The binder described here covers two neighbouring parts of a PqqD family peptide modification chaperone from Actinomycetota: the exposed face of a few beta strands, and the helices that lie beside them. All structures were generated by a model, and every effect on binding was predicted from those structures rather than measured.

Target sequence: MKTADDRAVEWVDDEAVVLNPETGDLHYLNAQAAIVYALILEHGYEGGLAEARRMFGAEKGFEGQLAELLADMVERGLLVDG

Starting binder, a 69-residue minibinder: NKKRRISREEFEEGVAEILRFAALLFREARRRREEEEEEEEEFLGSYFSDEEITRKVIRRIRELRELLQ

This is the structural model for those sequences.
Amino acid sequence: MKTADDRAVEWVDDEAVVLNPETGDLHYLNAQAAIVYALILEHGYEGGLAEARRMFGAEKGFEGQLAELLADMVERGLLVDG
Amino acid sequence: NKKRRISREEFEEGVAEILRFAALLFREARRRREEEEEEEEEFLGSYFSDEEITRKVIRRIRELRELLQ
């Protein structure tokens, strides 16, 4: 898995909007979800998730919410097979 | 039909401006939702835009791309 290269990302403070220009999907990420996405952008899929788990892994329900977030990103084309 | 052409830099700036506006709309919509549904906020929150807003943003970006040199 990796982030798609042709996505437009715009940051407002610590939140993010990501556009898939091929589908027109706009994906709003709150501050914590935007951090997860940014970690994947910077460190790759595996490294970014490892860092996200270090930062947030103690949060109640984190793994379930992470799985849901990642599934949404795949569905919307923000994450693709690499 | 001769239209004004834009540079790659101008195109990228135009896209960023359009998305910044969209992000502000998302922020306002989320703020209203938090007032009504504060007890259900997720730690990793993600949402999709209104389909109509998304369609308008994509059309505007495609129009910018047609002007690209």

At the start, the binder's first helix lay across Val12, Val17, Leu26 and Tyr28 on the target's strands, reaching the acidic Asp13 and Glu15. A long loop followed, setting the binder's Phe43 and Leu44 against the target's helices and then pairing with the backbone of its strand. The second helix touched the target's Gly24 and Leu26. Each design was compared with the best so far, called the template, and mutation names always refer to the binder.

The first design made E28D in the first helix, where Glu28 had no lasting contact with the target. It was predicted to be harmless. Aspartate kept the charge and also stayed clear of the interface. The template did not change.

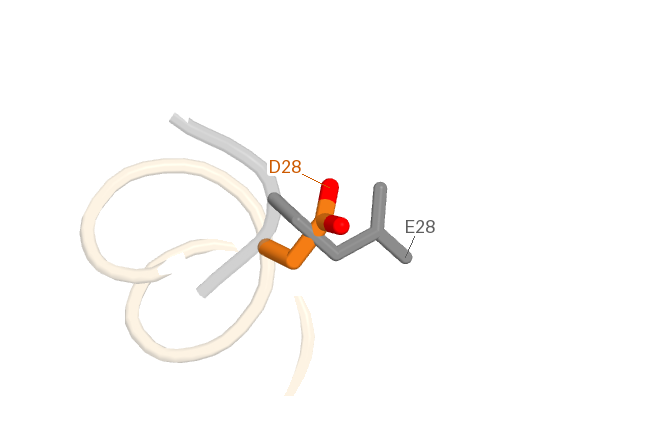
E28D, with no target residue near enough to draw; close-ups show the old side chain in gray, the new one in orange and target residues in blue. The close-ups each come from a single predicted structure, whose polar contacts are dashed; the text follows the consensus of the predictions, so the two can differ.

S49T altered a loop serine that lay against the target's Leu26 and paired with its backbone. Predicted binding was about the same, and serine stayed. Threonine preserved the pairing and added a hydrogen bond to that backbone, so either small hydroxyl side chain seemed to fit.

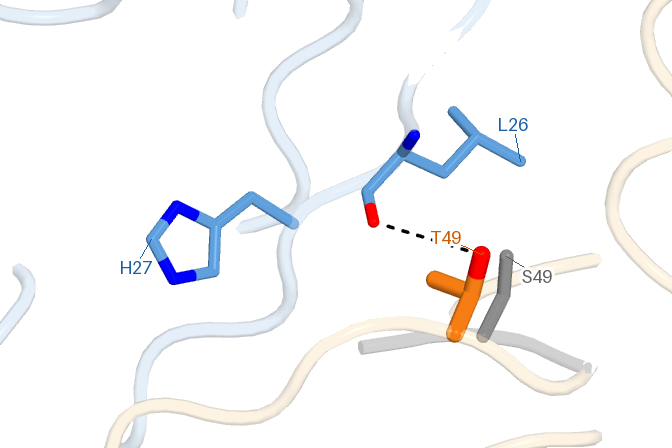
S49T beside the target's Leu26 and His27.

A23W enlarged an alanine in the first helix that rested on the target's Val12 and Val17. Predicted binding was stronger, and this became the template. Tryptophan kept both contacts, reached the target's Asp13 and Tyr28, and hydrogen-bonded to Glu15. Covering more of the strands probably outweighed the salt bridges that the binder's Arg27 lost.

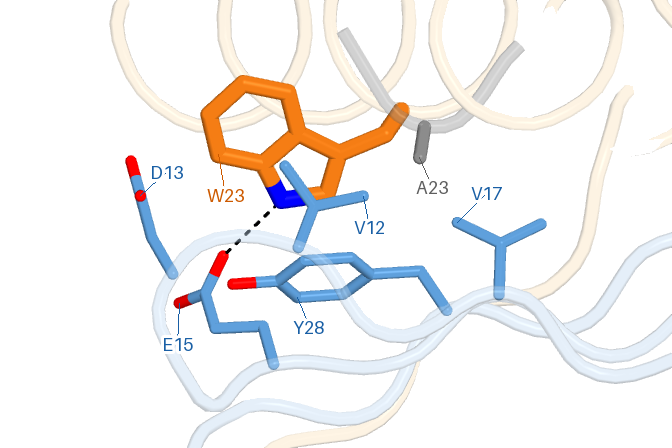
A23W with the target's Val12, Asp13, Glu15, Val17 and Tyr28.

W23I then exchanged that broad ring for a branched aliphatic side chain. The mutation was predicted to be harmful, so tryptophan remained. Isoleucine touched the target's Trp11, Val12, Ala16 and Val17, and the binder's Arg27 regained its salt bridges. In this setting, that apparently did not make up for losing the contact with Tyr28 and the hydrogen bond to Glu15.

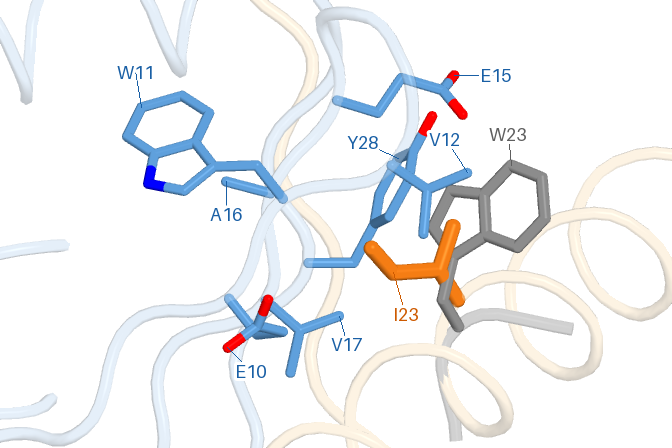
W23I among the target's Glu10, Trp11, Val12, Glu15, Ala16, Val17 and Tyr28.

S46G removed a loop side chain that leaned on the target's His27. Predicted binding was weaker, and the design was dropped. Glycine only grazed the target, while the binder's Gly45 lost its backbone pairing with the target's Asn30 and Tyr47 found new partners. The extra flexibility may have let this version of the loop settle less favorably.

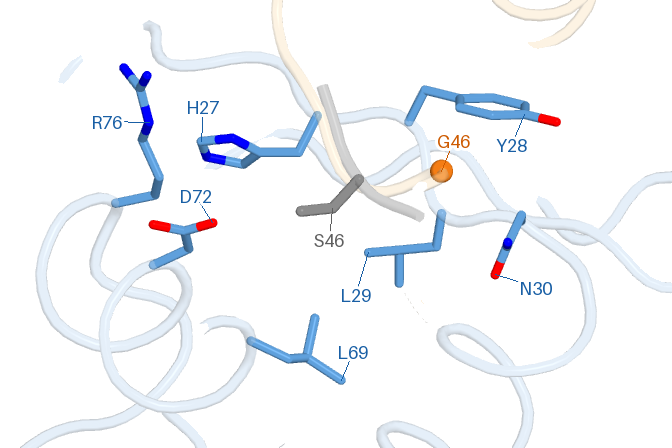
S46G near the target's His27 to Asn30, Leu69, Asp72 and Arg76.

R20L/F26K/Y47M changed three positions together. Arg20 had touched the target's Val12, Phe26 had covered Val17, Leu26 and Tyr28, and Tyr47 had paired with the backbone of Tyr28. Predicted binding was far weaker, and the design was discarded. The model could not place the binder reliably, leaving no new contacts to interpret. A charged lysine on a hydrophobic patch is a plausible cause, but the three effects cannot be separated.

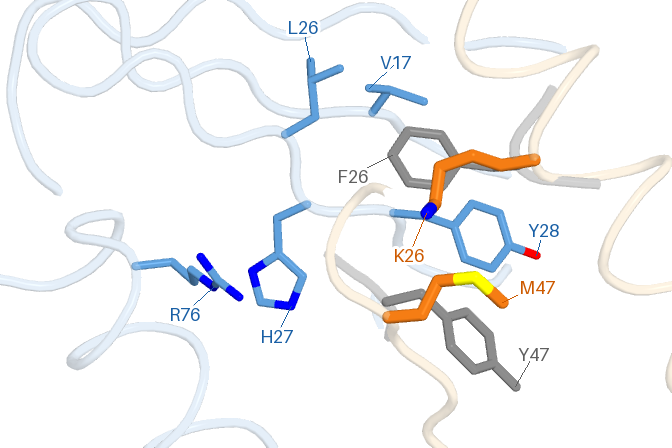
Y47M and F26K with the target's Val17, Leu26, His27, Tyr28 and Arg76.

V57A trimmed a valine in the second helix that sat against the target's Leu26. This was predicted to be harmful, and valine was kept. Alanine hardly reached the leucine, and the binder's Ser49 and Thr54 lost contacts too. Valine's two methyl groups probably help seat this part of the binder.

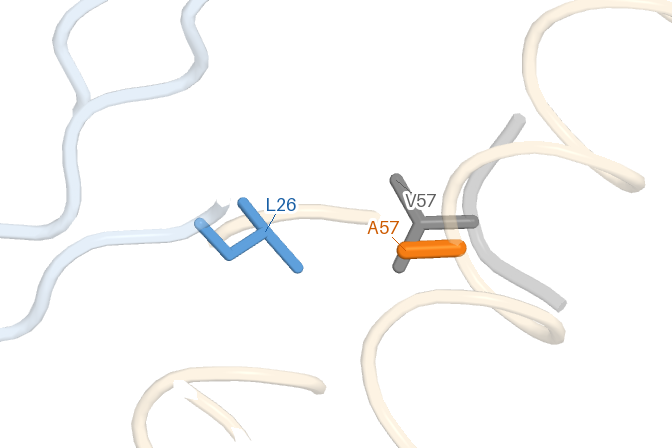
V57A opposite the target's Leu26.

S46H put a ring in place of the serine next to the target's His27. Predicted binding was essentially unchanged, as was the template. Histidine reached the target's Leu29 and Leu69 and hydrogen-bonded to Asp72. There was room for it, though the added contacts brought no evident benefit.

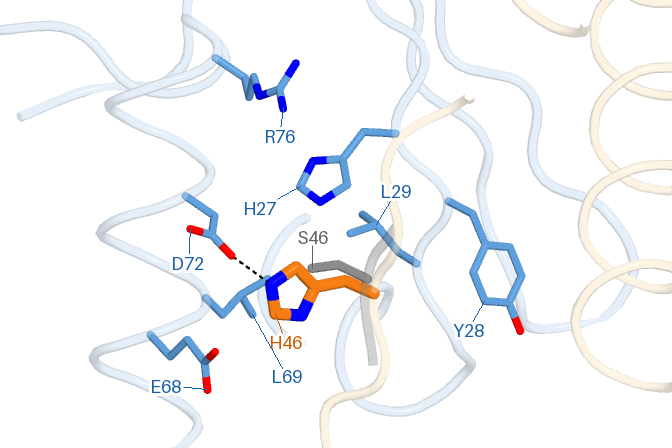
S46H with the target's His27, Tyr28, Leu29, Glu68, Leu69, Asp72 and Arg76.

I53R placed a charge in the second helix, where isoleucine just brushed the target's Leu26. Predicted binding was weaker, so isoleucine stayed. Arginine found no stable partner, and the binder's Ser49 lost a hydrogen bond to the backbone of Leu26. Such small changes explain little, although isoleucine may support the binder's own packing.

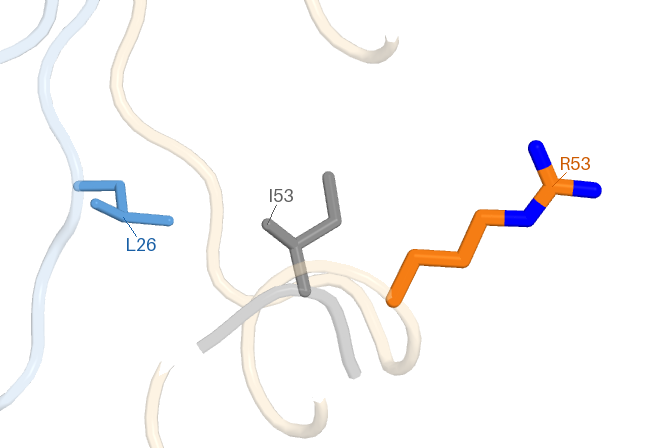
I53R near the target's Leu26.

Y47T shrank the loop tyrosine that lay on the target's Tyr28 and paired with its backbone. It was predicted to be harmful and was not kept. Threonine instead met the target's Leu29 and hydrogen-bonded to Asp72 and Arg76, while the binder's Phe48 took over the pairing. These polar bonds perhaps repaid too little for the rearrangement, which also cost the binder's Phe43 its contacts with the target's Gln32 and Phe62.

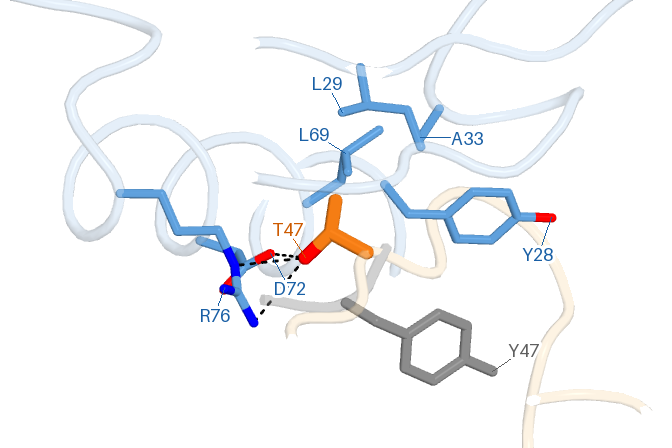
Y47T with the target's Tyr28, Leu29, Ala33, Leu69, Asp72 and Arg76.

F48L replaced a phenylalanine that, in the template, rested on the target's Arg76. The swap was predicted to be harmless and was not carried forward. Leucine kept that contact and also touched the target's Asp25, suggesting that an aromatic ring was unnecessary in this arrangement.

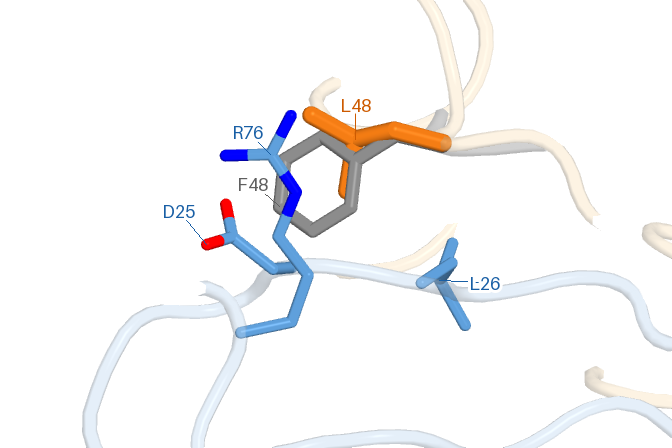
F48L beside the target's Asp25, Leu26 and Arg76.

Y47V returned to the tyrosine paired with the target's Tyr28. This mutation was predicted to be helpful and joined Trp23 in the template. Valine nestled among the target's His27, Leu29, Met73, Arg76 and Leu78. The binder's Phe48 again took over the pairing with Tyr28, and Ser46 paired with the target's Asn30. Valine resembles threonine in shape but has a methyl in place of the hydroxyl, which probably suits this largely hydrophobic pocket better.

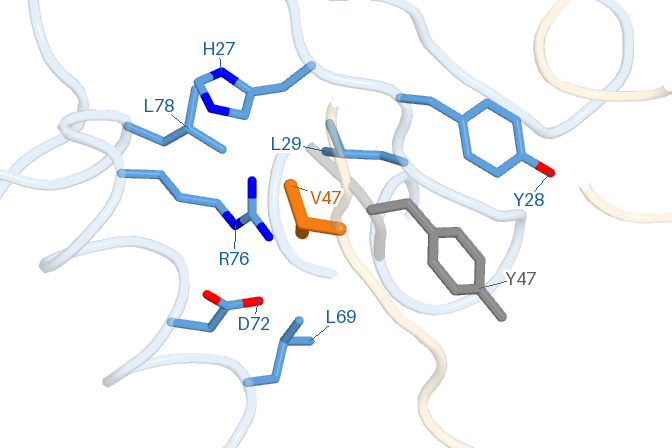
Y47V with the target's His27, Tyr28, Leu29, Leu69, Asp72, Arg76 and Leu78.

W23K swapped out the tryptophan that covered the target's Val12, Val17 and Tyr28 and hydrogen-bonded to Glu15. Predicted binding was much weaker, and the template stood. Lysine formed salt bridges with the target's Asp13 and Glu15 but left Val17, and the binder's Leu19 lost contacts as well. Exposed charge pairs were apparently a poor trade for hydrophobic coverage.

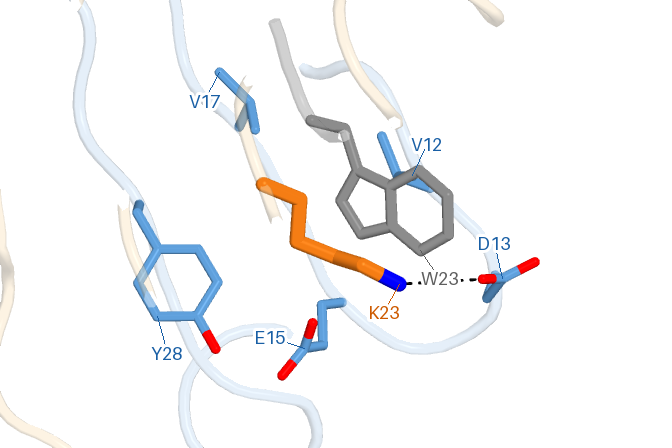
W23K with the target's Val12, Asp13, Glu15, Val17 and Tyr28.

F26M/E42P/F48E altered the first helix and the loop. Phe26 had covered the target's Val17, Leu26 and Tyr28, Glu42 had touched Gln65 near the like-charged Glu68, and Phe48 had paired with Tyr28. The combination was predicted to be harmful and was set aside. Methionine retained Leu26 and Tyr28, proline made only faint contact, and the new glutamate formed a salt bridge with the target's Arg76 but sat close to its Asp25. Backbone pairing with both Tyr28 and Asn30 was lost, a likely cost that cannot be assigned to any one mutation.

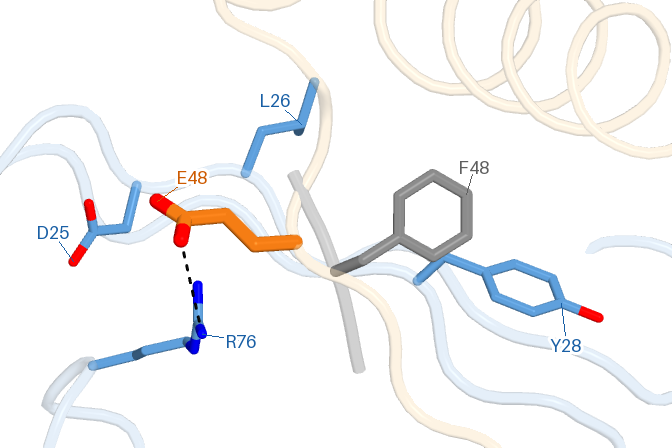
F48E with the target's Asp25, Leu26, Tyr28 and Arg76.

I58L changed the branching of a side chain in the second helix that touched the target's Gly24. Predicted binding held steady, and isoleucine remained. Leucine made the same contact, so the precise shape seemed unimportant here.

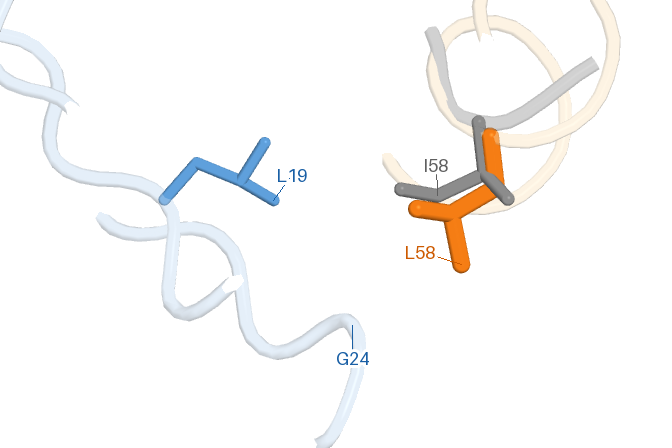
I58L near the target's Leu19 and Gly24.

W23I/F26M/S46G combined three mutations seen before. Trp23 and Phe26 had shared the target's Val17 and Tyr28, and Ser46 had paired with Asn30. Predicted binding was stronger, and all three entered the template. Isoleucine now touched the target's Tyr28 and Glu15 as well as Trp11, Val12, Ala16 and Val17. Methionine held Leu26 and Tyr28, while glycine made little contact. The binder's Leu19 reached Val17, and its Arg27 formed a salt bridge with Glu15.

W23I and S46G had each been predicted to be harmful alone, but on a template that still carried Tyr47. Methionine may have given isoleucine room, and glycine may suit the loop as rearranged around Val47. The gain can only be credited to the set.

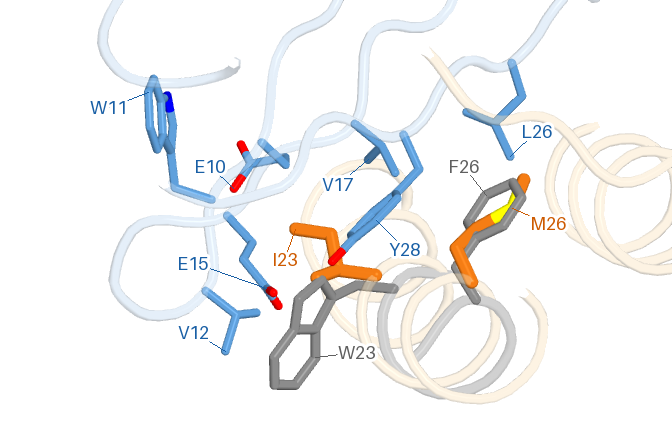
W23I and F26M with the target's Glu10, Trp11, Val12, Glu15, Val17, Leu26 and Tyr28.

R30H/E41D/E42N changed an arginine lying on the target's Tyr28, a glutamate that skimmed Asn30, and another that touched Gln65 near Glu68. Together they were predicted to be harmless, and the template was retained. Histidine kept Tyr28, aspartate had no lasting partner, and asparagine kept Gln65. Removing the like-charge pair with Glu68 gave no net gain in this combination.

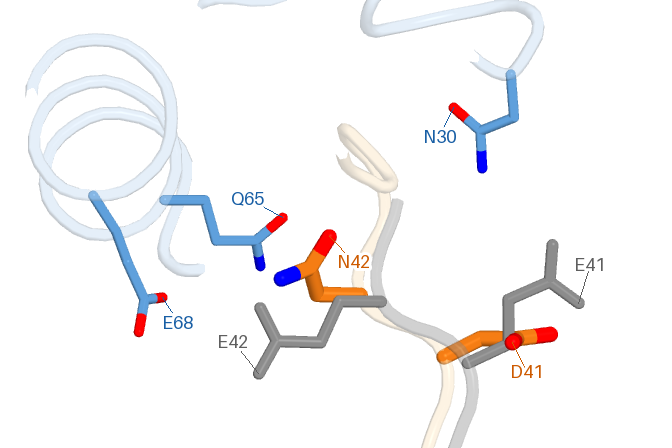
E42N and E41D near the target's Asn30, Gln65 and Glu68.

Q69N shortened the binder's C-terminal glutamine, which had no regular contact with the target. Predicted binding stayed level, and glutamine was kept. Asparagine likewise remained outside the interface.

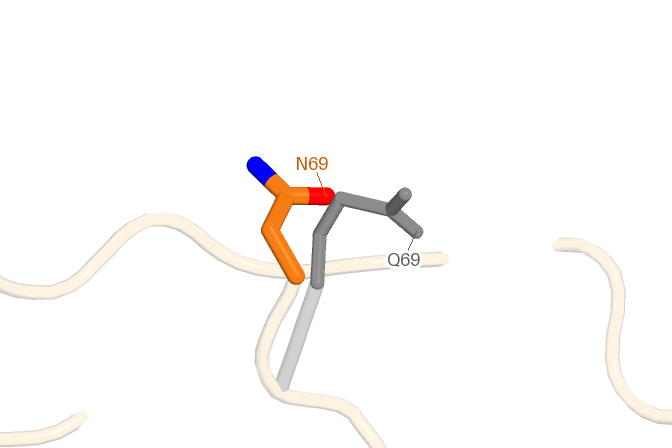
Q69N, with no target residue near enough to draw.

The best design overall was therefore the template produced by W23I/F26M/S46G. It differed from the start by A23I/F26M/S46G/Y47V, had a confidently modelled interface, and was predicted to bind far more strongly.

Final binder: NKKRRISREEFEEGVAEILRFAILLMREARRRREEEEEEEEEFLGGVFSDEEITRKVIRRIRELRELLQ

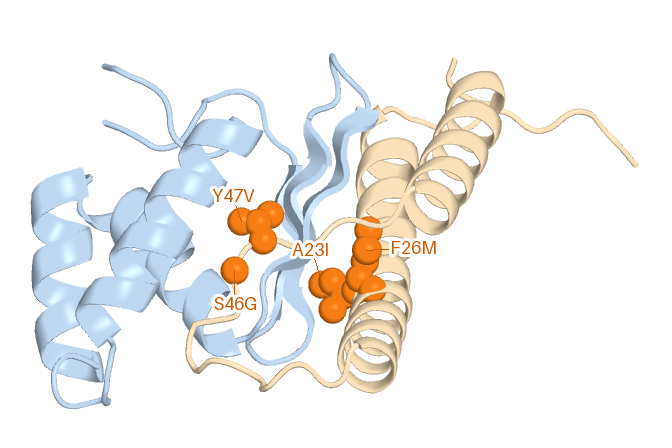
The whole final complex, with the target in pale blue, the binder in pale orange and the side chains that differ from the start as orange spheres.

For this target, the predictions favor hydrophobic coverage of the strands around its Val12, Val17, Leu26 and Tyr28. Binder position 23 needs a substantial nonpolar side chain, either tryptophan alongside Phe26 or isoleucine with Met26 and Gly46. Position 47 favors a small, branched, nonpolar residue for the pocket by the target's Leu29, Met73 and Leu78, with Phe48 pairing along the backbone of Tyr28. In the second helix, Val57 should keep enough bulk to reach the target's Leu26. The binder's Phe43 and Leu44 supply the hydrophobic contact with the target's helices, although neither was mutated.

The predictions argue against lysine at 23, arginine at 53, threonine at 47 and alanine at 57. New salt bridges and hydrogen bonds did not reliably compensate for poorer packing, and mutations at 23 and 46 were best judged together with the residues around them.